The target is a PRD domain-containing protein.

Target sequence: MNNGAVINDVGEQAAQTERLADKMLQQVFALLSRHDIVPNDVQEQMLTSHVRAMAHRSISGEPLPEVDASLFEEISEDSMMLAREVVAQFGNLPDEEAWLLSVHFEVAKDNL

Starting antibody Fv, with VH and VL each numbered sequentially: VH: QITLKESGPTLVKPTQTLTLTCTFSGFSGSFRNIAVSWIRQPPGKALEWLASIFTEEPKDYNPSLKSRLTVTKDTSKNQVVLTMTNMDPVDTATYYCARIENLQLRYWGQGTLVTVSS VL: DIQMTQSPSSLSTSVGDRVTITCRASQDVNDDVAWYQQKPGKAPKLLIYDADILESGVASRFSGSGSGTDFTFTISSLQPEDVATYFCQQNNEIPYTFGQGTKLEIK

Modelled complex:
């Protein structure tokens, strides 16, 4: 009989990640709406998946794989600033997270 | 490990401008991405949130105090600066800086008491 | 502004007793409530966030529950080092607001 005695540390960390991701996604979509950025369905799914991975890394401490900065030279300052703001709301992620996130904002910003 | 320390004047006269600095040390990673709140506590009273800064923009201010507050970040010095204009005796409080991590105020400075008096 | 009303304002009880503190929000704040402990002359310390999640490194005798407008903070077995003032806080909307606090003492 399962009485809720399943290992709470593992379930607690997964629940913490899910709650953080949901709250961060609310903030991300509110931020994008304020700047008139409207992702299409595919872009939204990819952005959602990426933010959930960020939340996982933020909670677990799992390192971000090496990222080549040269791949992001064409990202606009606008998209990079928005990405840095989201990364700052996590408060414990490296600058490279902003580079990766900025691609999602950059591709969506011209949809309107 | 990570430490935050508030610094600035402990006595300010009415109408003067208060400038407080929060200095960070012992952290890893980029200071640009460290999010900070300022909170004050009048003696014997509840805490009052003043402002938050995530990057240089945007900043969130308590609407009741927004016209009097400016918060800025100096990444070269690992500092966040609060400026509050037109100080009044009712602004006497202990002022804290705190680091936001995963939406929560997880690391706090020791606080600095600012007395506003003639 | 969302008003956070704590009850009781003070409480005196014995080591080993169960302590319960309540916090009521003036409007729905979902689960966006945190609980802090503050000892005299010290900064607040985060104990519980998102209404019911225990902060890392915080003793398991502390817990929280609730959603919407009614929130509860519990110490399952009071210890001498738990003498402090306890505050709830909502971070659902600006301005973020705190309760007036509950001063906890040992008889």
């Amino acid at each position: 009989m399962n009485n809720g005695a399943v290992i709470n540390d593992v379930g607690e960390q997964a629940a913490q990640t899910e709650r953080l991701a949901d709250k961060m996604l609310q903030q991300v979509f509110a931020l994008l709406s304020r700047h008139d950025i409207v992702p299409n369905d595919v872009q939204e799914q990819m952005l959602t998946s990426h933010v959930r991975a960020m939340a996982h890394r933020s909670i677990s401490g799992e390192p971000l794989p090496e990222v080549d900065a040269s791949l992001f030279e064409e990202i606009s300052e606008d998209s990079m600033m928005l990405a840095r703001e989201v990364v700052a709301q996590f408060g414990n992620l490296p600058d490279e997270e902003a580079w990766l996130l900025s691609v999602h904002f950059e591709v969506a910003k011209d949809n309107l | 490990q990570i430490t935050l320390k508030e610094s600035g004047p402990t006595l300010v006269k009415p109408t003067q401008t208060l400038t407080l600095t929060c200095t960070f040390s012992g952290f890893s990673g980029s200071f640009r991405n460290i999010a900070v709140s300022w909170i004050r506590q009048p003696p014997g009273k509840a805490l009052e949130w003043l402002a938050s800064i995530f990057t240089e923009e945007p900043k969130d201010y308590n609407p009741s105090l927004k016209s009097r507050l400016t918060v800025t970040k100096d990444t070269s010095k690992n500092q966040v600066v609060l400026t509050m204009t037109n100080m009044d005796p009712v602004d006497t409080a202990t002022y804290y800086c705190a680091r936001i991590e995963n939406l929560q105020l997880r690391y706090w400075g020791q606080g600095t008491l600012v007395t506003v008096s003639s | 502004d969302i008003q956070m009303t704590q009850s009781p304002s003070s409480l005196s009880t014995s080591v080993g007793d169960r302590v319960t503190i309540t916090c009521r929000a003036s409007q729905d704040v979902n689960d966006d409530v945190a609980w802090y402990q503050q000892k005299p002359g010290k900064a607040p310390k985060l104990l519980i966030y998102d209404a019911d999640i225990l902060e890392s490194g915080v003793a398991s005798r502390f817990s929280g529950s609730g959603s919407g407008t009614d929130f509860t903070f519990t110490i399952s077995s009071l210890q001498p080092e738990d003498v402090a003032t306890y505050f709830c806080q909502q971070n659902n909307e600006i301005p973020y607001t705190f309760g007036q606090g509950t001063k906890l003492e040992i008889k």

All structures and binding effects described here are computed estimates that only experiments could confirm.

The first candidate, VH Ala35Lys + VH Asn102His, was predicted to bind more tightly than the starting design. VH Ala35 had only grazed target Ala88, whereas lysine rested against it and hydrogen-bonded to target Gln89. VH His102 kept the asparagine's contacts with target Leu20, Ser58 and the Phe90 backbone, adding packing against Ser58, Ile59 and Phe90 and a backbone hydrogen bond to Gln89. Its flat, polar ring plausibly suited this partly hydrophobic site. Both swaps were kept, making this the current lead.

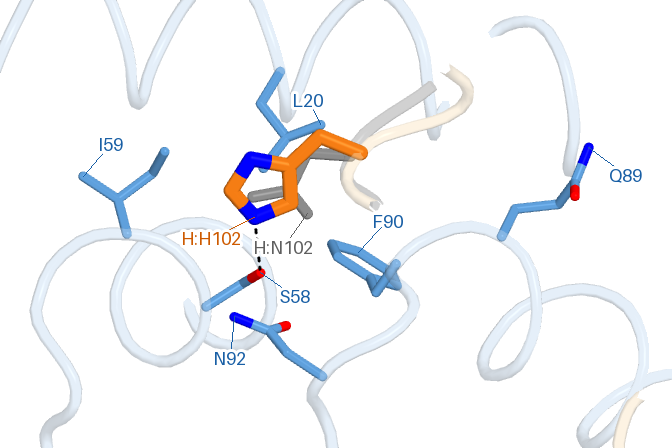
VH Asn102His beside target Leu20, Ser58, Ile59 and Phe90, with the old side chain gray, the new one orange and target residues blue. Only one of the repeated predictions is pictured each time, with dashes for its possible hydrogen bonds; only those that persist from model to model count as bonds in the text.

VH Phe54Tyr + VH His102Asn ranked far worse than the current lead. The tyrosine gained a hydrogen bond to the backbone of target Leu93 but lost packing against target Arg84. The asparagine gave up the histidine's added contacts. Either swap could have contributed.

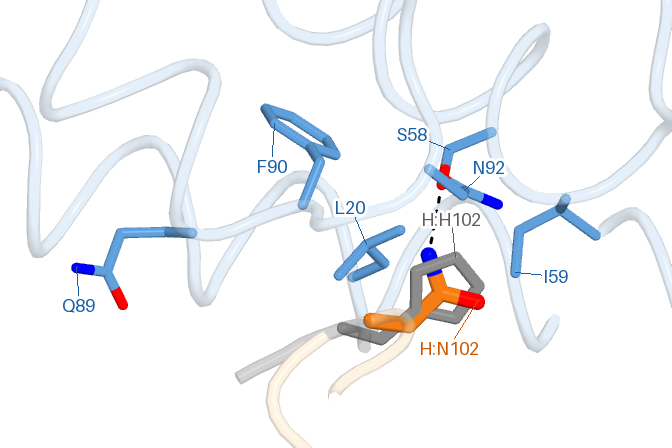
VH His102Asn among target Leu20, Ser58, Ile59 and Phe90.

The calculation strongly disfavored VH Lys35Gln + VL Asp50Gln. VH Gln35 still lay against target Ala88 but lacked the hydrogen bond to target Gln89. VL Gln50 stayed against target Lys23, though without aspartate's complementary charge. Both losses may have mattered.

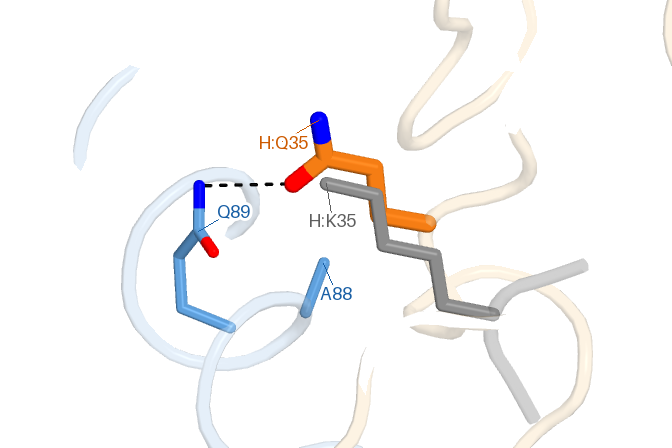
VH Lys35Gln next to target Ala88 and Gln89.

With VH Asn33Asp + VH His102Gln, predicted binding was reduced. VH Asn33 had rested on target Leu93 and Pro94, while the aspartate here sat near the like charge of target Asp95. VH Gln102 preserved the histidine's hydrogen bonds but packed only against target Leu20. The two effects could not be separated.

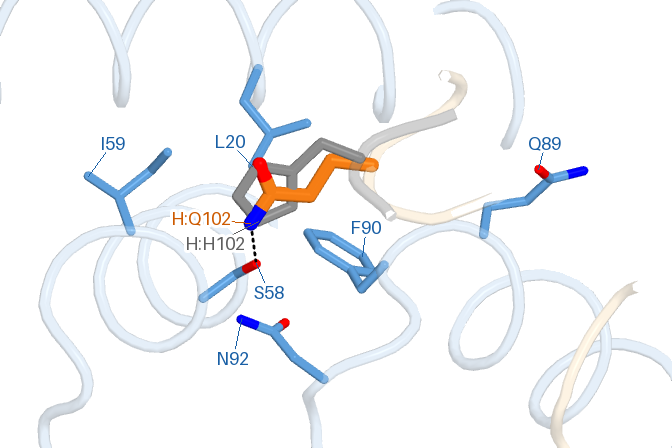
VH His102Gln with target Leu20, Ser58, Ile59 and Phe90.

VH Lys35Ala + VH Glu101Ile underperformed in silico. Alanine could not hydrogen-bond to target Gln89 and scarcely reached target Ala88, and the isoleucine, like the glutamate, only skimmed the surface around target Gly91. VH His102 and VH Leu103 also lost contacts, suggesting that the lysine helped seat their loop, CDR-H3.

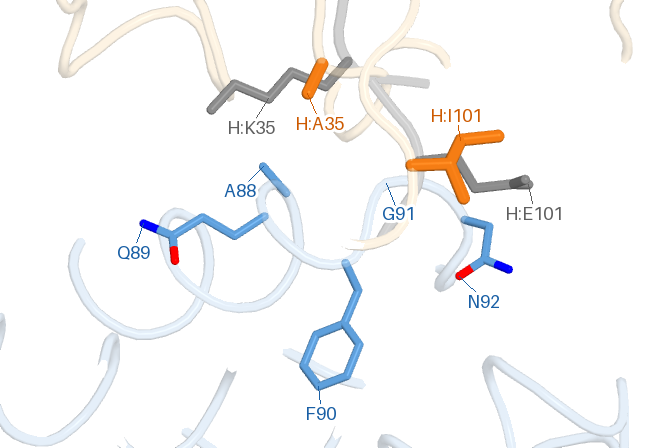
VH Lys35Ala + VH Glu101Ile along target Ala88 to Asn92.

On its own, VH His102Asn was predicted to bind much more weakly. The asparagine retained the hydrogen bonds to target Ser58, Gln89 and Phe90, but lost packing against Ser58, Ile59 and Phe90. This single swap isolated the value of the histidine and pointed to the ring's close fit as the likely reason. It could also account for the earlier result with VH Phe54Tyr, leaving the tyrosine's effect unknown.

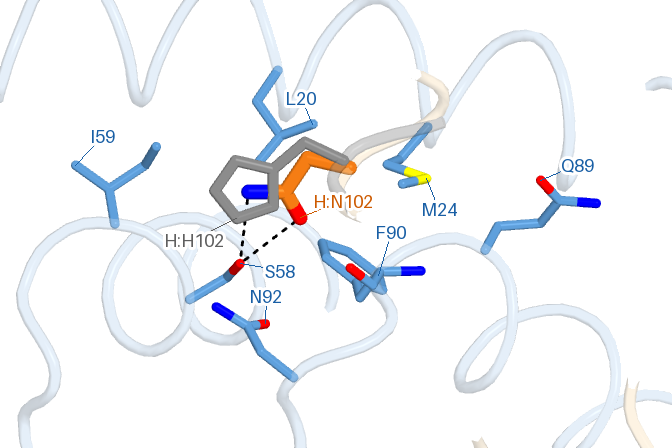
VH His102Asn near target Leu20, Met24, Ser58, Ile59 and Phe90.

Predicted binding was sharply reduced by VH Glu101Val + VH His102Ser. The valine settled against target Asn92, which the glutamate had only brushed. The small serine kept hydrogen bonds to target Ser58 and Phe90 but none of the histidine's packing. The antibody also shifted, and VH Arg99 and VH Leu103 lost hydrogen bonds to the target backbone, consistent with a loosened CDR-H3.

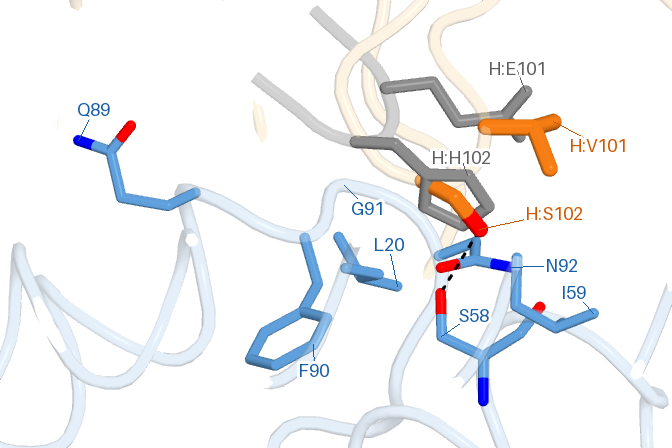
VH Glu101Val + VH His102Ser beside target Leu20, Ser58, Phe90 and Asn92.

The candidate VH Arg32Lys + VH Pro58Val ranked far worse. VH Arg32 had formed a salt bridge with target Glu96, and VH Pro58 had lain against target Met81 and Arg84. The altered antibody could not be placed reliably, so there were no new contacts to explain the result.

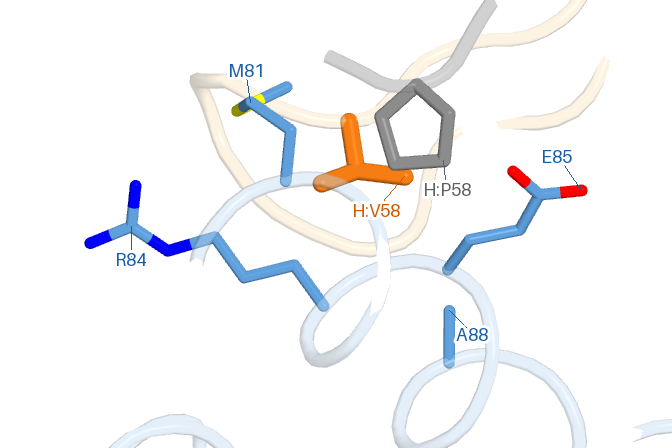
VH Pro58Val with target Met81, Arg84, Glu85 and Ala88.

VH Asn33Leu + VL Asp31Trp was heavily disfavored by the calculation. The asparagine had contacted target Leu93 and Pro94, and the aspartate had paired with target Lys23. Tryptophan cannot form that salt bridge, but the modelled binding arrangement was too uncertain to establish a cause.

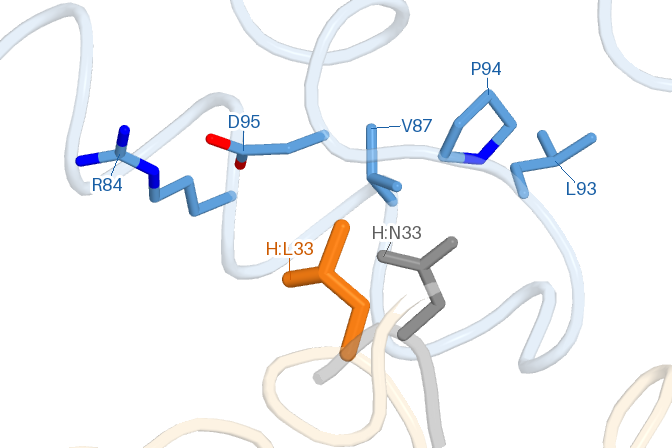
VH Asn33Leu near target Leu93, Pro94 and Asp95.

VH His102Gln + VL Asp31Thr was predicted to bind more weakly. Glutamine again supplied hydrogen bonds without covering target Ile59 or Phe90, and threonine gave up the salt bridge to target Lys23. New salt bridges from VL Asp50 and VL Asp52 to target Arg19 apparently did not compensate.

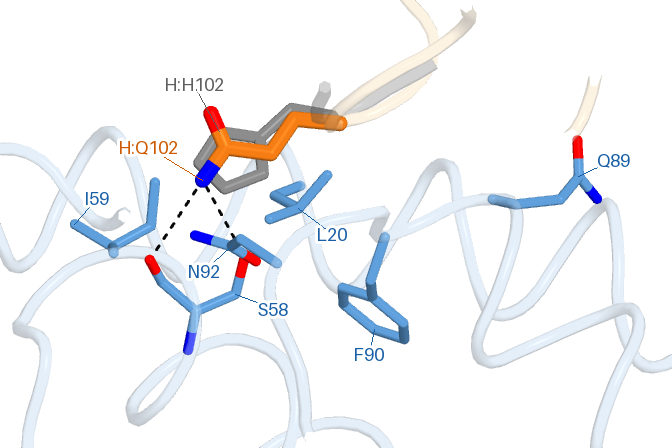
VH His102Gln among target Leu20, Ser58, Gln89 and Phe90.

VH Glu57Val + VH Glu101Ile outperformed the current lead in silico. Both glutamates had made only glancing contact, whereas the valine packed against target Met81 and the isoleucine against target Asn92. Exchanging underused charges for nonpolar contact probably helped, although neither swap could be credited alone, and the isoleucine had also appeared in a disfavored pair. Both were carried forward.

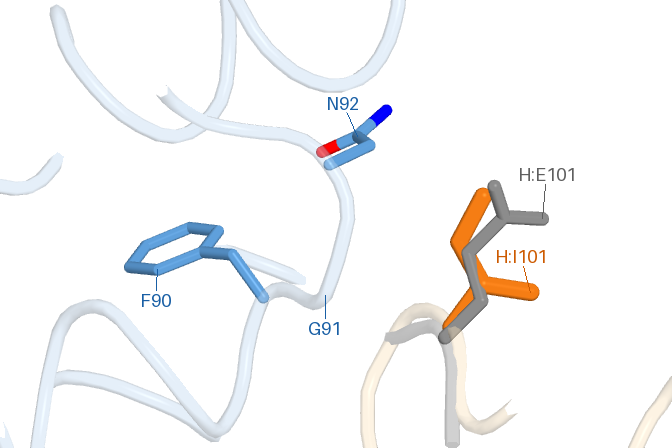
VH Glu101Ile beside target Phe90, Gly91 and Asn92.

In this new background, VH Asn33Asp improved predicted binding and joined the current lead. The aspartate kept the asparagine's packing against target Leu93 and Pro94 and extended it to Asn92, suggesting a closer fit to that loop. Its earlier poor showing may have reflected the accompanying VH His102Gln, or the two acidic residues since removed.

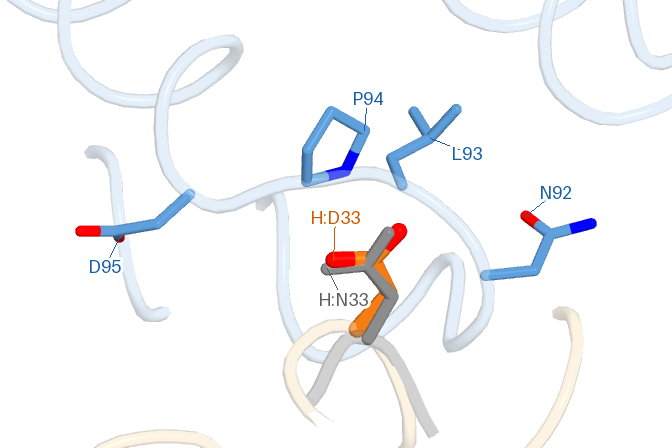
VH Asn33Asp along target Asn92, Leu93, Pro94 and Asp95.

VH Leu103Lys ranked worse. The leucine had nestled among target Lys23, Met24, Gln27 and Gln89, with a backbone hydrogen bond to Gln89. The lysine merely brushed the two glutamines, and VH Lys35 lost its hydrogen bond to target Gln89. A charged tip was probably a poor match for a site offering a methionine and another lysine.

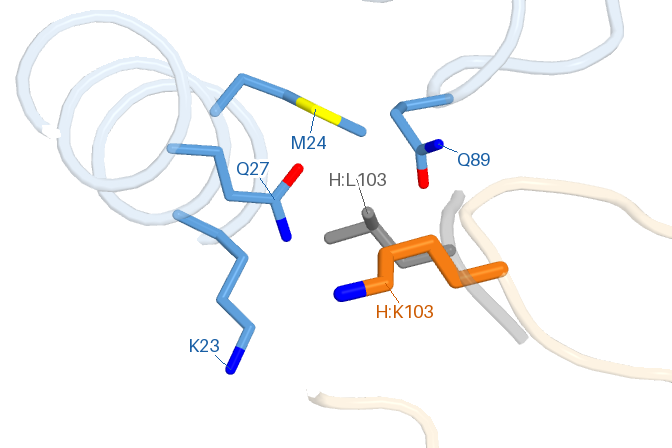
VH Leu103Lys among target Lys23, Met24, Gln27 and Gln89.

For VH Asp33Asn + VH Phe54Leu, predicted binding was greatly reduced. The asparagine made only faint contact with the target loop that the aspartate had rested on. The leucine reached target Ala88 but not Val87, where phenylalanine had spanned both. VH Arg32 also lost its salt bridge and VH Lys35 its hydrogen bond, so the pair seemed to unsettle neighboring contacts too.

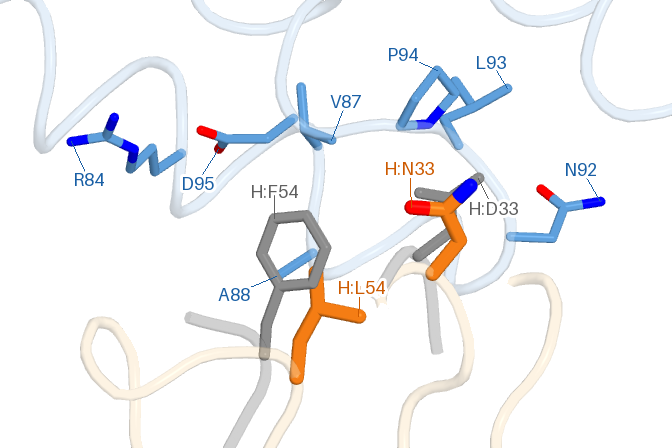
VH Asp33Asn + VH Phe54Leu with target Val87, Ala88, Leu93 and Pro94.

VL Ser56Asp left predicted binding essentially unchanged and was not kept. The serine had no consistent contact, and the aspartate only grazed target Gln16. The position was probably too peripheral to matter much.

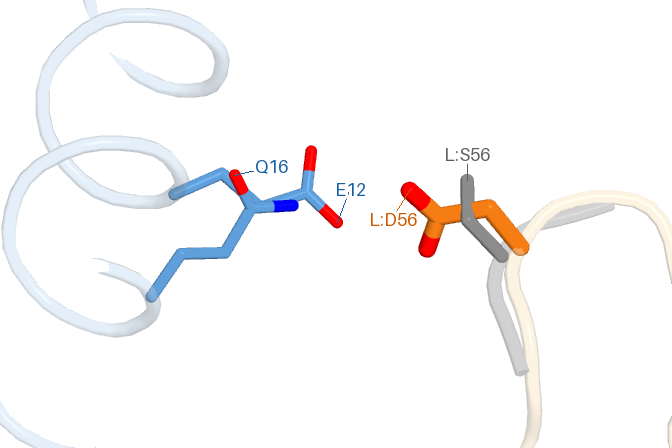
VL Ser56Asp near target Glu12 and Gln16.

VH Arg32Gly + VH Phe54Arg ranked about level with the current lead, which stayed in place. Glycine lost the salt bridge to target Glu96. VH Arg54 maintained packing against target Val87 and Ala88 and paired with Asp95, but also approached the positive charge of target Arg84. The gains and losses may have cancelled.

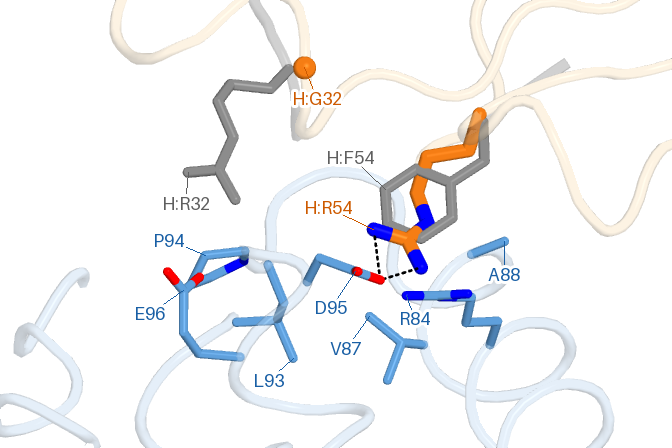
VH Arg32Gly + VH Phe54Arg beside target Arg84, Val87, Ala88, Asp95 and Glu96.

The best design overall carried VH Asn33Asp + VH Ala35Lys + VH Glu57Val + VH Glu101Ile + VH Asn102His, with VL unchanged. It was predicted to bind much more tightly than the starting design, and its interface was modelled with confidence.

Final sequence: VH: QITLKESGPTLVKPTQTLTLTCTFSGFSGSFRDIKVSWIRQPPGKALEWLASIFTEVPKDYNPSLKSRLTVTKDTSKNQVVLTMTNMDPVDTATYYCARIIHLQLRYWGQGTLVTVSS VL: DIQMTQSPSSLSTSVGDRVTITCRASQDVNDDVAWYQQKPGKAPKLLIYDADILESGVASRFSGSGSGTDFTFTISSLQPEDVATYFCQQNNEIPYTFGQGTKLEIK

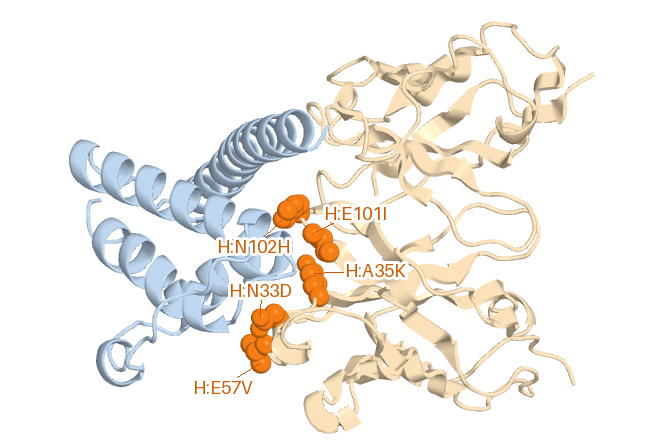
The final complex, with the target pale blue, the antibody pale orange and side chains that differ from the start as orange spheres.

Against this target, the predictions most clearly favored close packing by CDR-H3. VH position 102 did best with histidine, which covered target Leu20, Ile59 and Phe90 while hydrogen-bonding to Ser58. VH position 103 preferred nonpolar leucine to lysine beside target Met24. In CDR-H1, VH Asp33 was favored against target Asn92 to Pro94, at least with the other retained swaps present.

Paired swaps gave less direct support for a long hydrogen-bond donor at VH 35 reaching target Gln89, branched nonpolar side chains at VH 57 and VH 101, and a side chain at VH 54 large enough to span target Val87 and Ala88. Complementary charges completed the modelled interface, with VH Arg32 facing target Glu96 and VL Asp31, Asp32 and Asp50 gathered around target Lys23. The predictions argued against asparagine at VH 102 and lysine at VH 103 and, more tentatively, against glutamine or serine at VH 102, shortening VH Lys35, or removing the VL charges around target Lys23.